The target is a glutaredoxin from Actinomycetota: MTPGTTPQRPARITVVTAPGCHFCEQAHQTLSHLAADGAAIEIELVEAISPAGLALLAEHRPPMNPLVLVDGDYFSAGRLPIRKLQVLLDRRARTLTGVNSRG

The starting binder is a nanobody (VHH): ELQLVESGGGLVQAGGSLTVSCAASGFLFLFSYLGWSRQAPGKERELVAAISITTTTDYADTVKGRFTISRDNAKNTLYLQMNSLKPEDTAMYYCAKLIVNRGRMTPYWGQGTQVTVSG

Numbering is sequential along each chain, with no antibody scheme applied. All structures and outcomes here are computational predictions, and none comes from an assay.

The site covers two target helices and their adjoining loops. From CDR1, binder Phe31 lies against target Leu34, Ile82, Leu85, Gln86 and Leu89. CDR2 runs from target Gln86 and Asp90 toward Val99, where the framework also makes contact. CDR3 reaches target Pro7, Asp37, Gly38 and Ala93. Each candidate is made from, and compared with, the best design so far, called the parent.

## Candidate 1: Phe31→Ile, Tyr33→Phe

The Phe31→Ile and Tyr33→Phe changes seem to hurt predicted binding badly. In the parent, binder Phe31 spans hydrophobic residues on both helices, while binder Tyr33 hydrogen-bonds to target Asp90 and rests on Ala93 and Leu96. The candidate cannot be placed reliably, so its contacts are unknown. Isoleucine has less reach and phenylalanine lacks the hydroxyl, and either could matter. The parent stays.

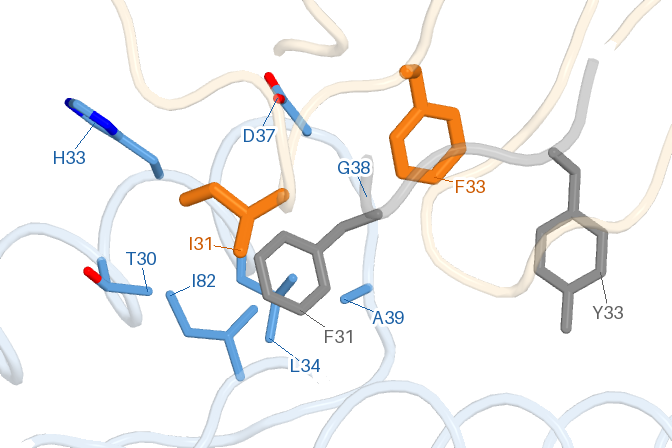
Phe31→Ile and Tyr33→Phe, with old side chains in gray, new ones in orange and target residues, including Leu34, Asp37 and Ile82, in blue. Each close-up shows one of several predicted models, with close polar atoms joined by dashes; the text counts only contacts that most of the models share.

## Candidate 2: Leu28→Met, Thr54→Ile

The changes are Leu28→Met and Thr54→Ile, and the predicted hold on the target is tighter. In CDR1, Met28 keeps leucine's contacts with target His33 and Leu34 and the backbone hydrogen bond to Asp37, and now also lies against Asp37. In CDR2, Ile54 still covers target Gln86, Val87 and Asp90 but gives up threonine's hydrogen bond to Asp90. Binder Asp58 also loses contact with target Leu96. Better nonpolar packing may outweigh these losses. Both changes carry forward.

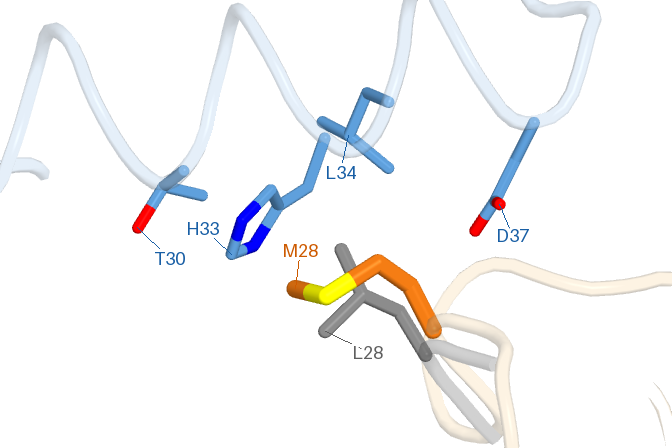
Leu28→Met beside target Thr30, His33, Leu34 and Asp37.

## Candidate 3: Ala50→Val, Gly103→Asn

With Ala50→Val and Gly103→Asn, the modelled association seems to hold about steady. In CDR2, Ala50 only grazes target Val99, and its replacement makes no lasting contact. In CDR3, Gly103 has no regular partner in this parent, and asparagine just brushes target Leu96. Little is gained or lost, and neither change is kept.

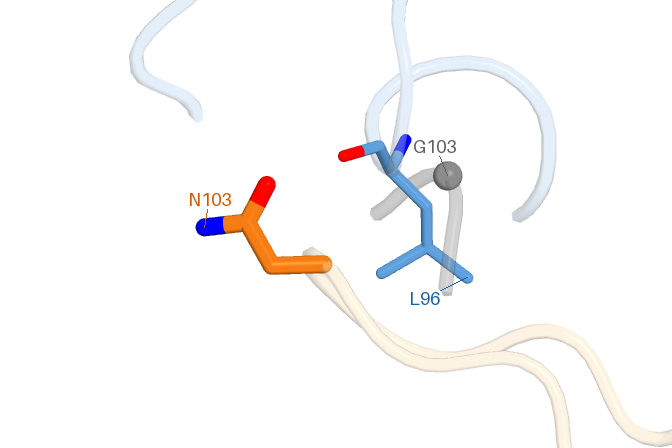
Gly103→Asn near target Leu96, with the old binder laid onto the new pose.

## Candidate 4: Leu30→Ile, Tyr33→Val

Set against the parent, the Leu30→Ile and Tyr33→Val candidate is predicted to bind better. Binder Ile30 keeps the backbone hydrogen bond to target Gln86 but loses leucine's packing there. Binder Tyr33 by now only skims target Asp90 and Ala93, and valine skims Ala93 alone. The ring looks dispensable, though the contacts don't explain a gain. This becomes the parent.

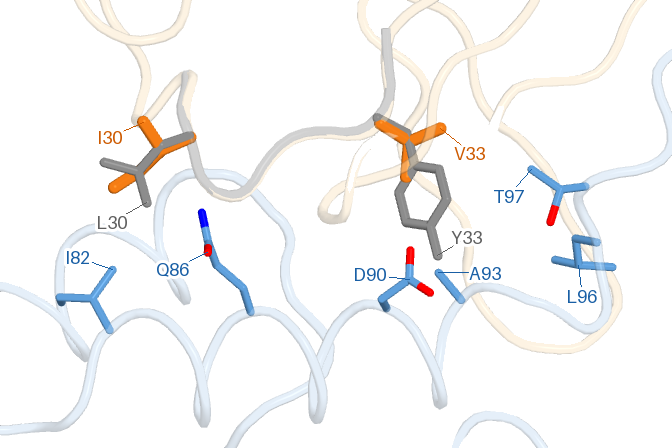
Leu30→Ile and Tyr33→Val with target Ile82, Gln86, Asp90 and Ala93.

## Candidate 5: Asp58→Leu, Arg104→Val

Asp58→Leu with Arg104→Val is expected to weaken binding greatly. In the parent, CDR2's Asp58 sits against target Val99 and CDR3's Arg104 lightly touches target Leu96. No dependable arrangement emerges for the candidate. Hydrophobic replacements might seem suited to those neighbors, but the charged side chains may be supporting loop shape or facing solvent. Both changes are dropped.

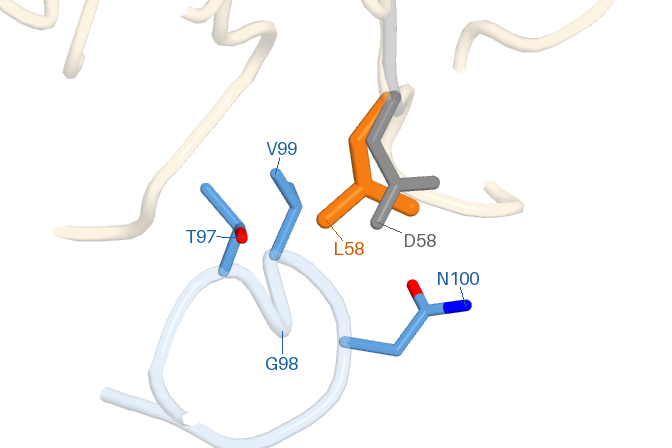
Asp58→Leu near target Gly98, Val99 and Asn100, with the candidate laid onto the parent's pose.

## Candidate 6: Phe27→Pro, Arg102→Asp

The Phe27→Pro and Arg102→Asp changes seem to do major harm to computed binding. Binder position 27 loses its faint contacts with target His33 and Asp37, and position 102 trades packing against target Pro7 for a glancing touch on Thr6. At target Asp37, binder Met28 and Lys97 lose hydrogen bonds involving backbone atoms, gaining packing and a salt bridge respectively. Proline may distort CDR1, or the shorter, acidic residue may suit CDR3 poorly. The parent stays.

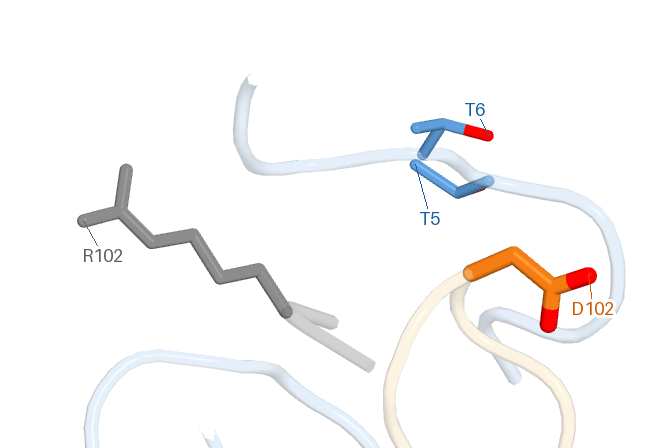
Arg102→Asp near target Thr5 and Thr6, with the old binder laid onto the new pose.

## Candidate 7: Phe31→Tyr, Asn101→Gln

Here the changes are Phe31→Tyr and Asn101→Gln, and the predicted hold is far looser. The model cannot settle on a placement. In the parent, binder Asn101 only brushes target Gln8 and Ala40, whereas binder Phe31 nestles among target Leu34, Ile82, Leu85 and Leu89. Burying a hydroxyl there is plausibly costly, although the glutamine could contribute. Neither is kept.

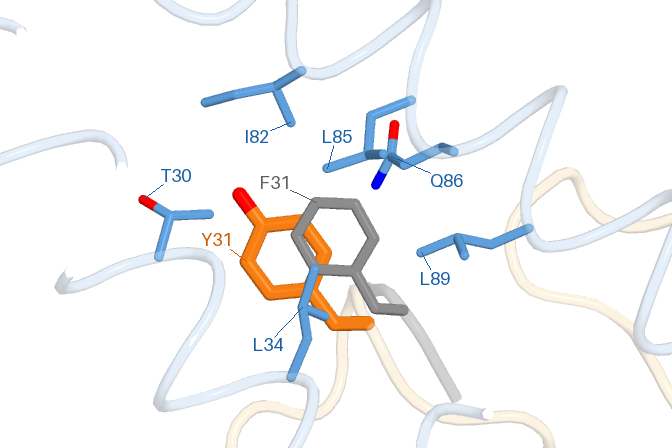
Phe31→Tyr among target Leu34, Ile82, Leu85, Gln86 and Leu89.

## Candidate 8: Val100→Leu, Gly103→Leu

With Val100→Leu and Gly103→Leu, the computed association seems to deteriorate. Binder Leu100 meets target Ala93 and Leu96 just as valine does, while binder Leu103 loses glycine's slight contact with Leu96. The added CDR3 bulk finds no new partner and may strain the loop. The parent is unchanged.

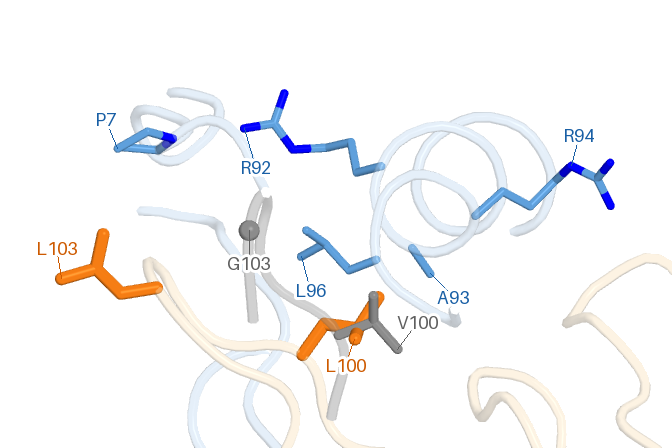
Val100→Leu and Gly103→Leu near target Pro7, Ala93 and Leu96.

## Candidate 9: Ile30→Gly, Ile99→Val

Compared with the parent, the Ile30→Gly and Ile99→Val candidate is judged about equal in predicted binding. Binder Gly30 still hydrogen-bonds to target Gln86, since that bond uses the backbone. Binder Val99 rests on target Gly38 as isoleucine does. Binder Asn101 gains a hydrogen bond to the Gly38 backbone and contact with target Ala40, while binder Ile54 loses target Gln86. These shifts may cancel, and the parent stays.

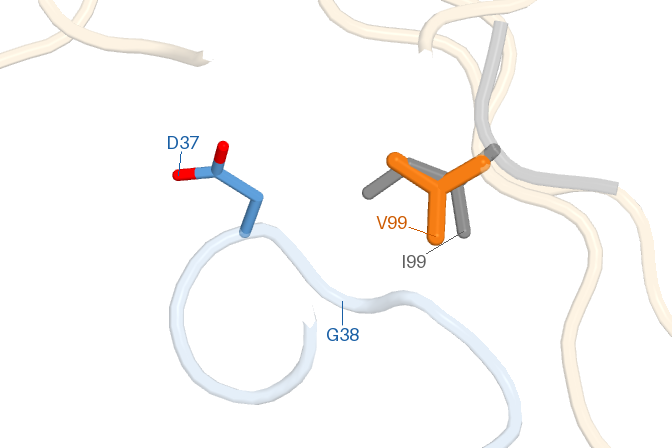
Ile99→Val beside target Asp37 and Gly38.

## Candidate 10: Phe31→Leu, Arg102→Ser

Phe31→Leu with Arg102→Ser is expected to weaken binding sharply. There is no trustworthy complex to read new contacts from. Leucine is hydrophobic but may not fill the space between the target helices as the ring does, and serine is probably too short to take over arginine's contact with target Pro7. Both are discarded.

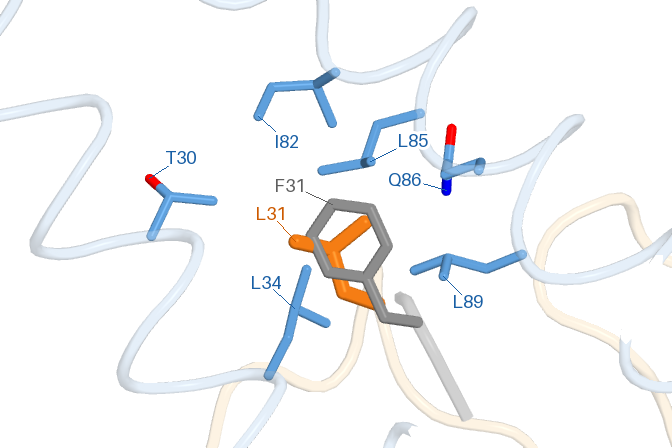
Phe31→Leu among target Leu34, Ile82, Leu85 and Leu89.

## Candidate 11: Phe31→Leu, Arg102→Gly

The Phe31→Leu and Arg102→Gly changes seem to hurt predicted binding severely. The same parent contacts are at stake, and again the binder finds no convincing placement. Losing the ring is a natural suspect, but candidate 6 also fares badly with Arg102 replaced and Phe31 intact, so the blame cannot be assigned. The parent stays.

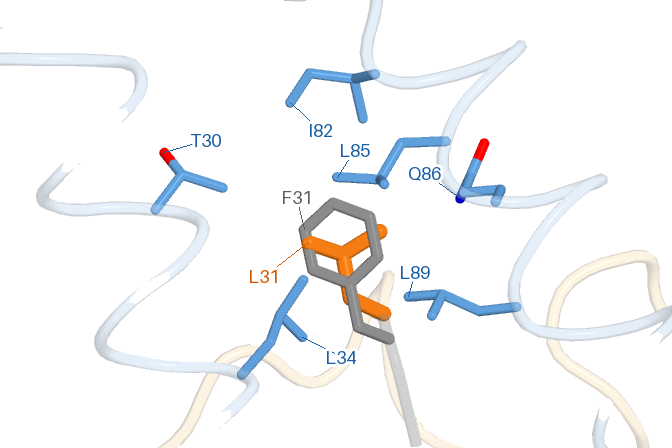
Phe31→Leu with target Thr30, Leu34, Gln86 and Leu89.

## Candidate 12: Thr56→Ser, Gly103→Glu

The changes are Thr56→Ser and Gly103→Glu, and the modelled grip is looser. In CDR2, serine preserves threonine's hydrogen bond to target Arg94. Binder Glu103 loses glycine's light touch on target Leu96. That small difference hardly explains the result, and glycine is unlikely to be essential, since candidate 3 tolerates asparagine. Neither change carries forward.

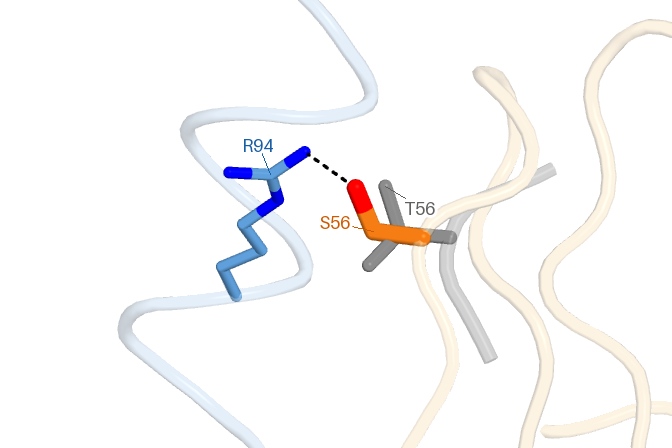
Thr56→Ser beside target Arg94.

## Candidate 13: Ser52→Ile, Val100→Trp

With Ser52→Ile and Val100→Trp, the predicted association seems to deteriorate drastically. In the parent, binder Ser52 hydrogen-bonds to target Asp90, and binder Val100 fits against target Ala93 and Leu96. Isoleucine's side chain cannot make that bond and tryptophan may be too large, though the new complex is too uncertain to confirm either cause. The parent is retained.

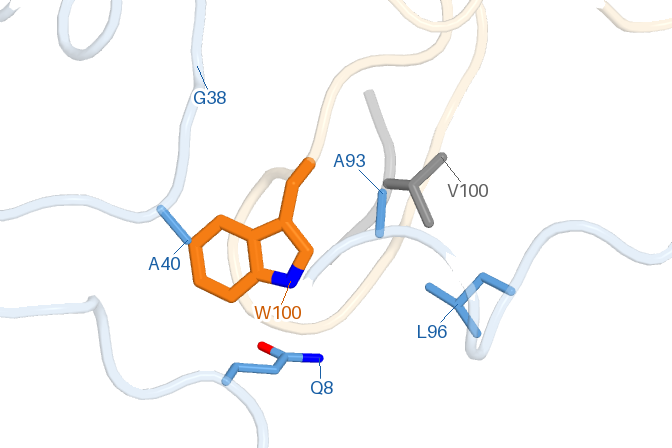
Val100→Trp near target Gln8, Ala40, Ala93 and Leu96, with the candidate laid onto the parent's pose.

## Candidate 14: Ile54→Tyr, Asn101→Pro

Weighed against the parent, the Ile54→Tyr and Asn101→Pro candidate is computed to bind far worse. Its position on the target is unresolved. Tyrosine may crowd the surface of target Gln86, Val87 and Asp90 that isoleucine covers. Binder Asn101 makes only marginal contact with target Gln8 and Ala40, but proline could reshape CDR3. Both are dropped.

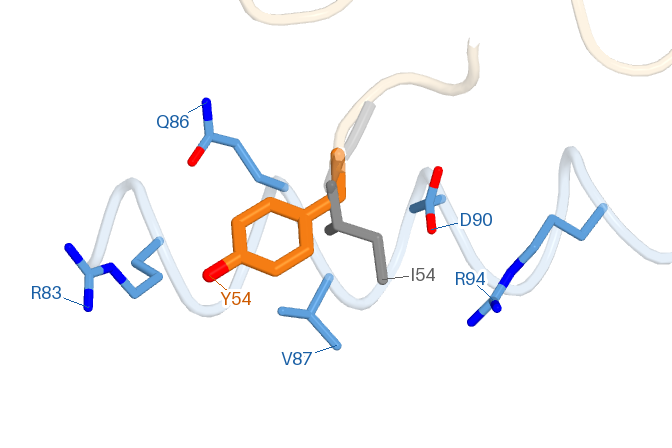
Ile54→Tyr near target Arg83, Gln86, Val87, Asp90 and Arg94.

## Candidate 15: Val33→Ile, Ile99→Val

Val33→Ile with Ile99→Val is expected to improve binding. Binder position 33 still only grazes target Ala93, and position 99 still lies on target Gly38. The new contact is binder Asn101 against target Ala40. It also appears in candidate 9, which shares Ile99→Val, so the smaller residue may let CDR3 settle closer. Neither change is tested alone, and both carry forward.

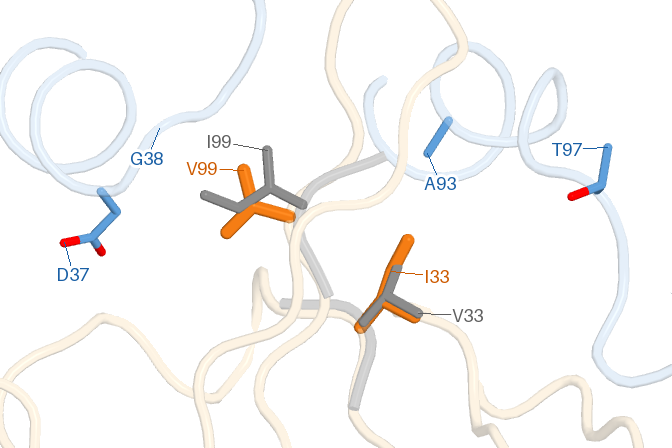
Ile99→Val and Val33→Ile with target Asp37, Gly38, Ala93 and Thr97.

## Candidate 16: Ile54→Thr, Asp58→Asn

The Ile54→Thr and Asp58→Asn changes seem to hurt modelled binding. Binder Thr54 keeps the contacts with target Gln86, Val87 and Asp90 and restores the hydrogen bond to Asp90. Binder Asn58 loses aspartate's packing against target Val99 and its hydrogen bond to that residue's backbone, and merely brushes target Ser101. The regained bond apparently does not cover the losses. The parent stays.

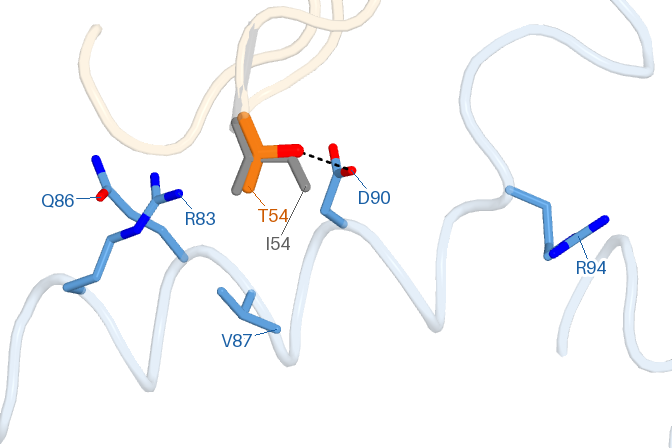
Ile54→Thr beside target Gln86, Val87 and Asp90.

## The resulting design and what the target wants

Candidate 15 is the best overall: ELQLVESGGGLVQAGGSLTVSCAASGFMFIFSILGWSRQAPGKERELVAAISIITTTDYADTVKGRFTISRDNAKNTLYLQMNSLKPEDTAMYYCAKLVVNRGRMTPYWGQGTQVTVSG

It differs from the start by Leu28→Met, Leu30→Ile, Tyr33→Ile, Thr54→Ile and Ile99→Val. It is predicted to bind far better than the starting nanobody, with moderate confidence in the modelled interface.

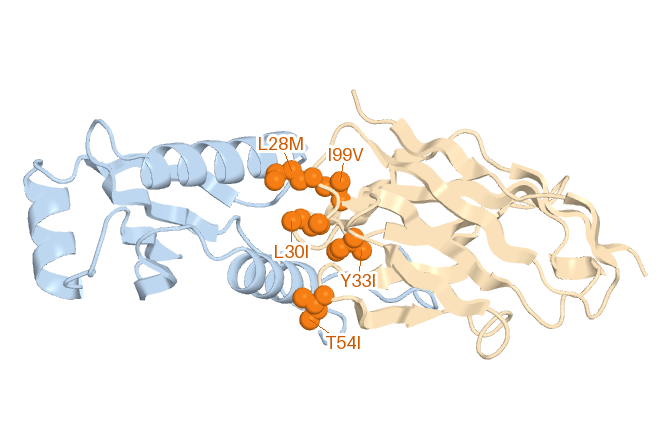
The whole final complex, with the target in pale blue, the binder in pale orange and side chains that differ from the start as orange spheres.

The predictions favor phenylalanine at binder position 31, against the hydrophobic patch of target Leu34, Ile82, Leu85 and Leu89. Around it they favor moderately sized nonpolar binder residues: Met28 on target His33 and Leu34, Ile53 and Ile54 along the Gln86 to Asp90 stretch, Val99 on target Gly38, and Val100 on target Ala93 and Leu96. Binder position 33 does well with valine or isoleucine, and position 30 seems to work mainly through its backbone.

The best model also keeps polar links from binder Ser52 to target Asp90, binder Lys97 to the target Asp37 backbone, binder Asp58 to the target Val99 backbone, and binder Asp61 to target Asn100.

The predictions disfavor candidates that replace binder Phe31, Ser52, Asp58 or Arg102, enlarge Val100, put tyrosine at 54, place leucine or glutamate at 103, or introduce proline at 27 or 101. Every candidate carries two changes, so each of these single-position preferences remains an inference.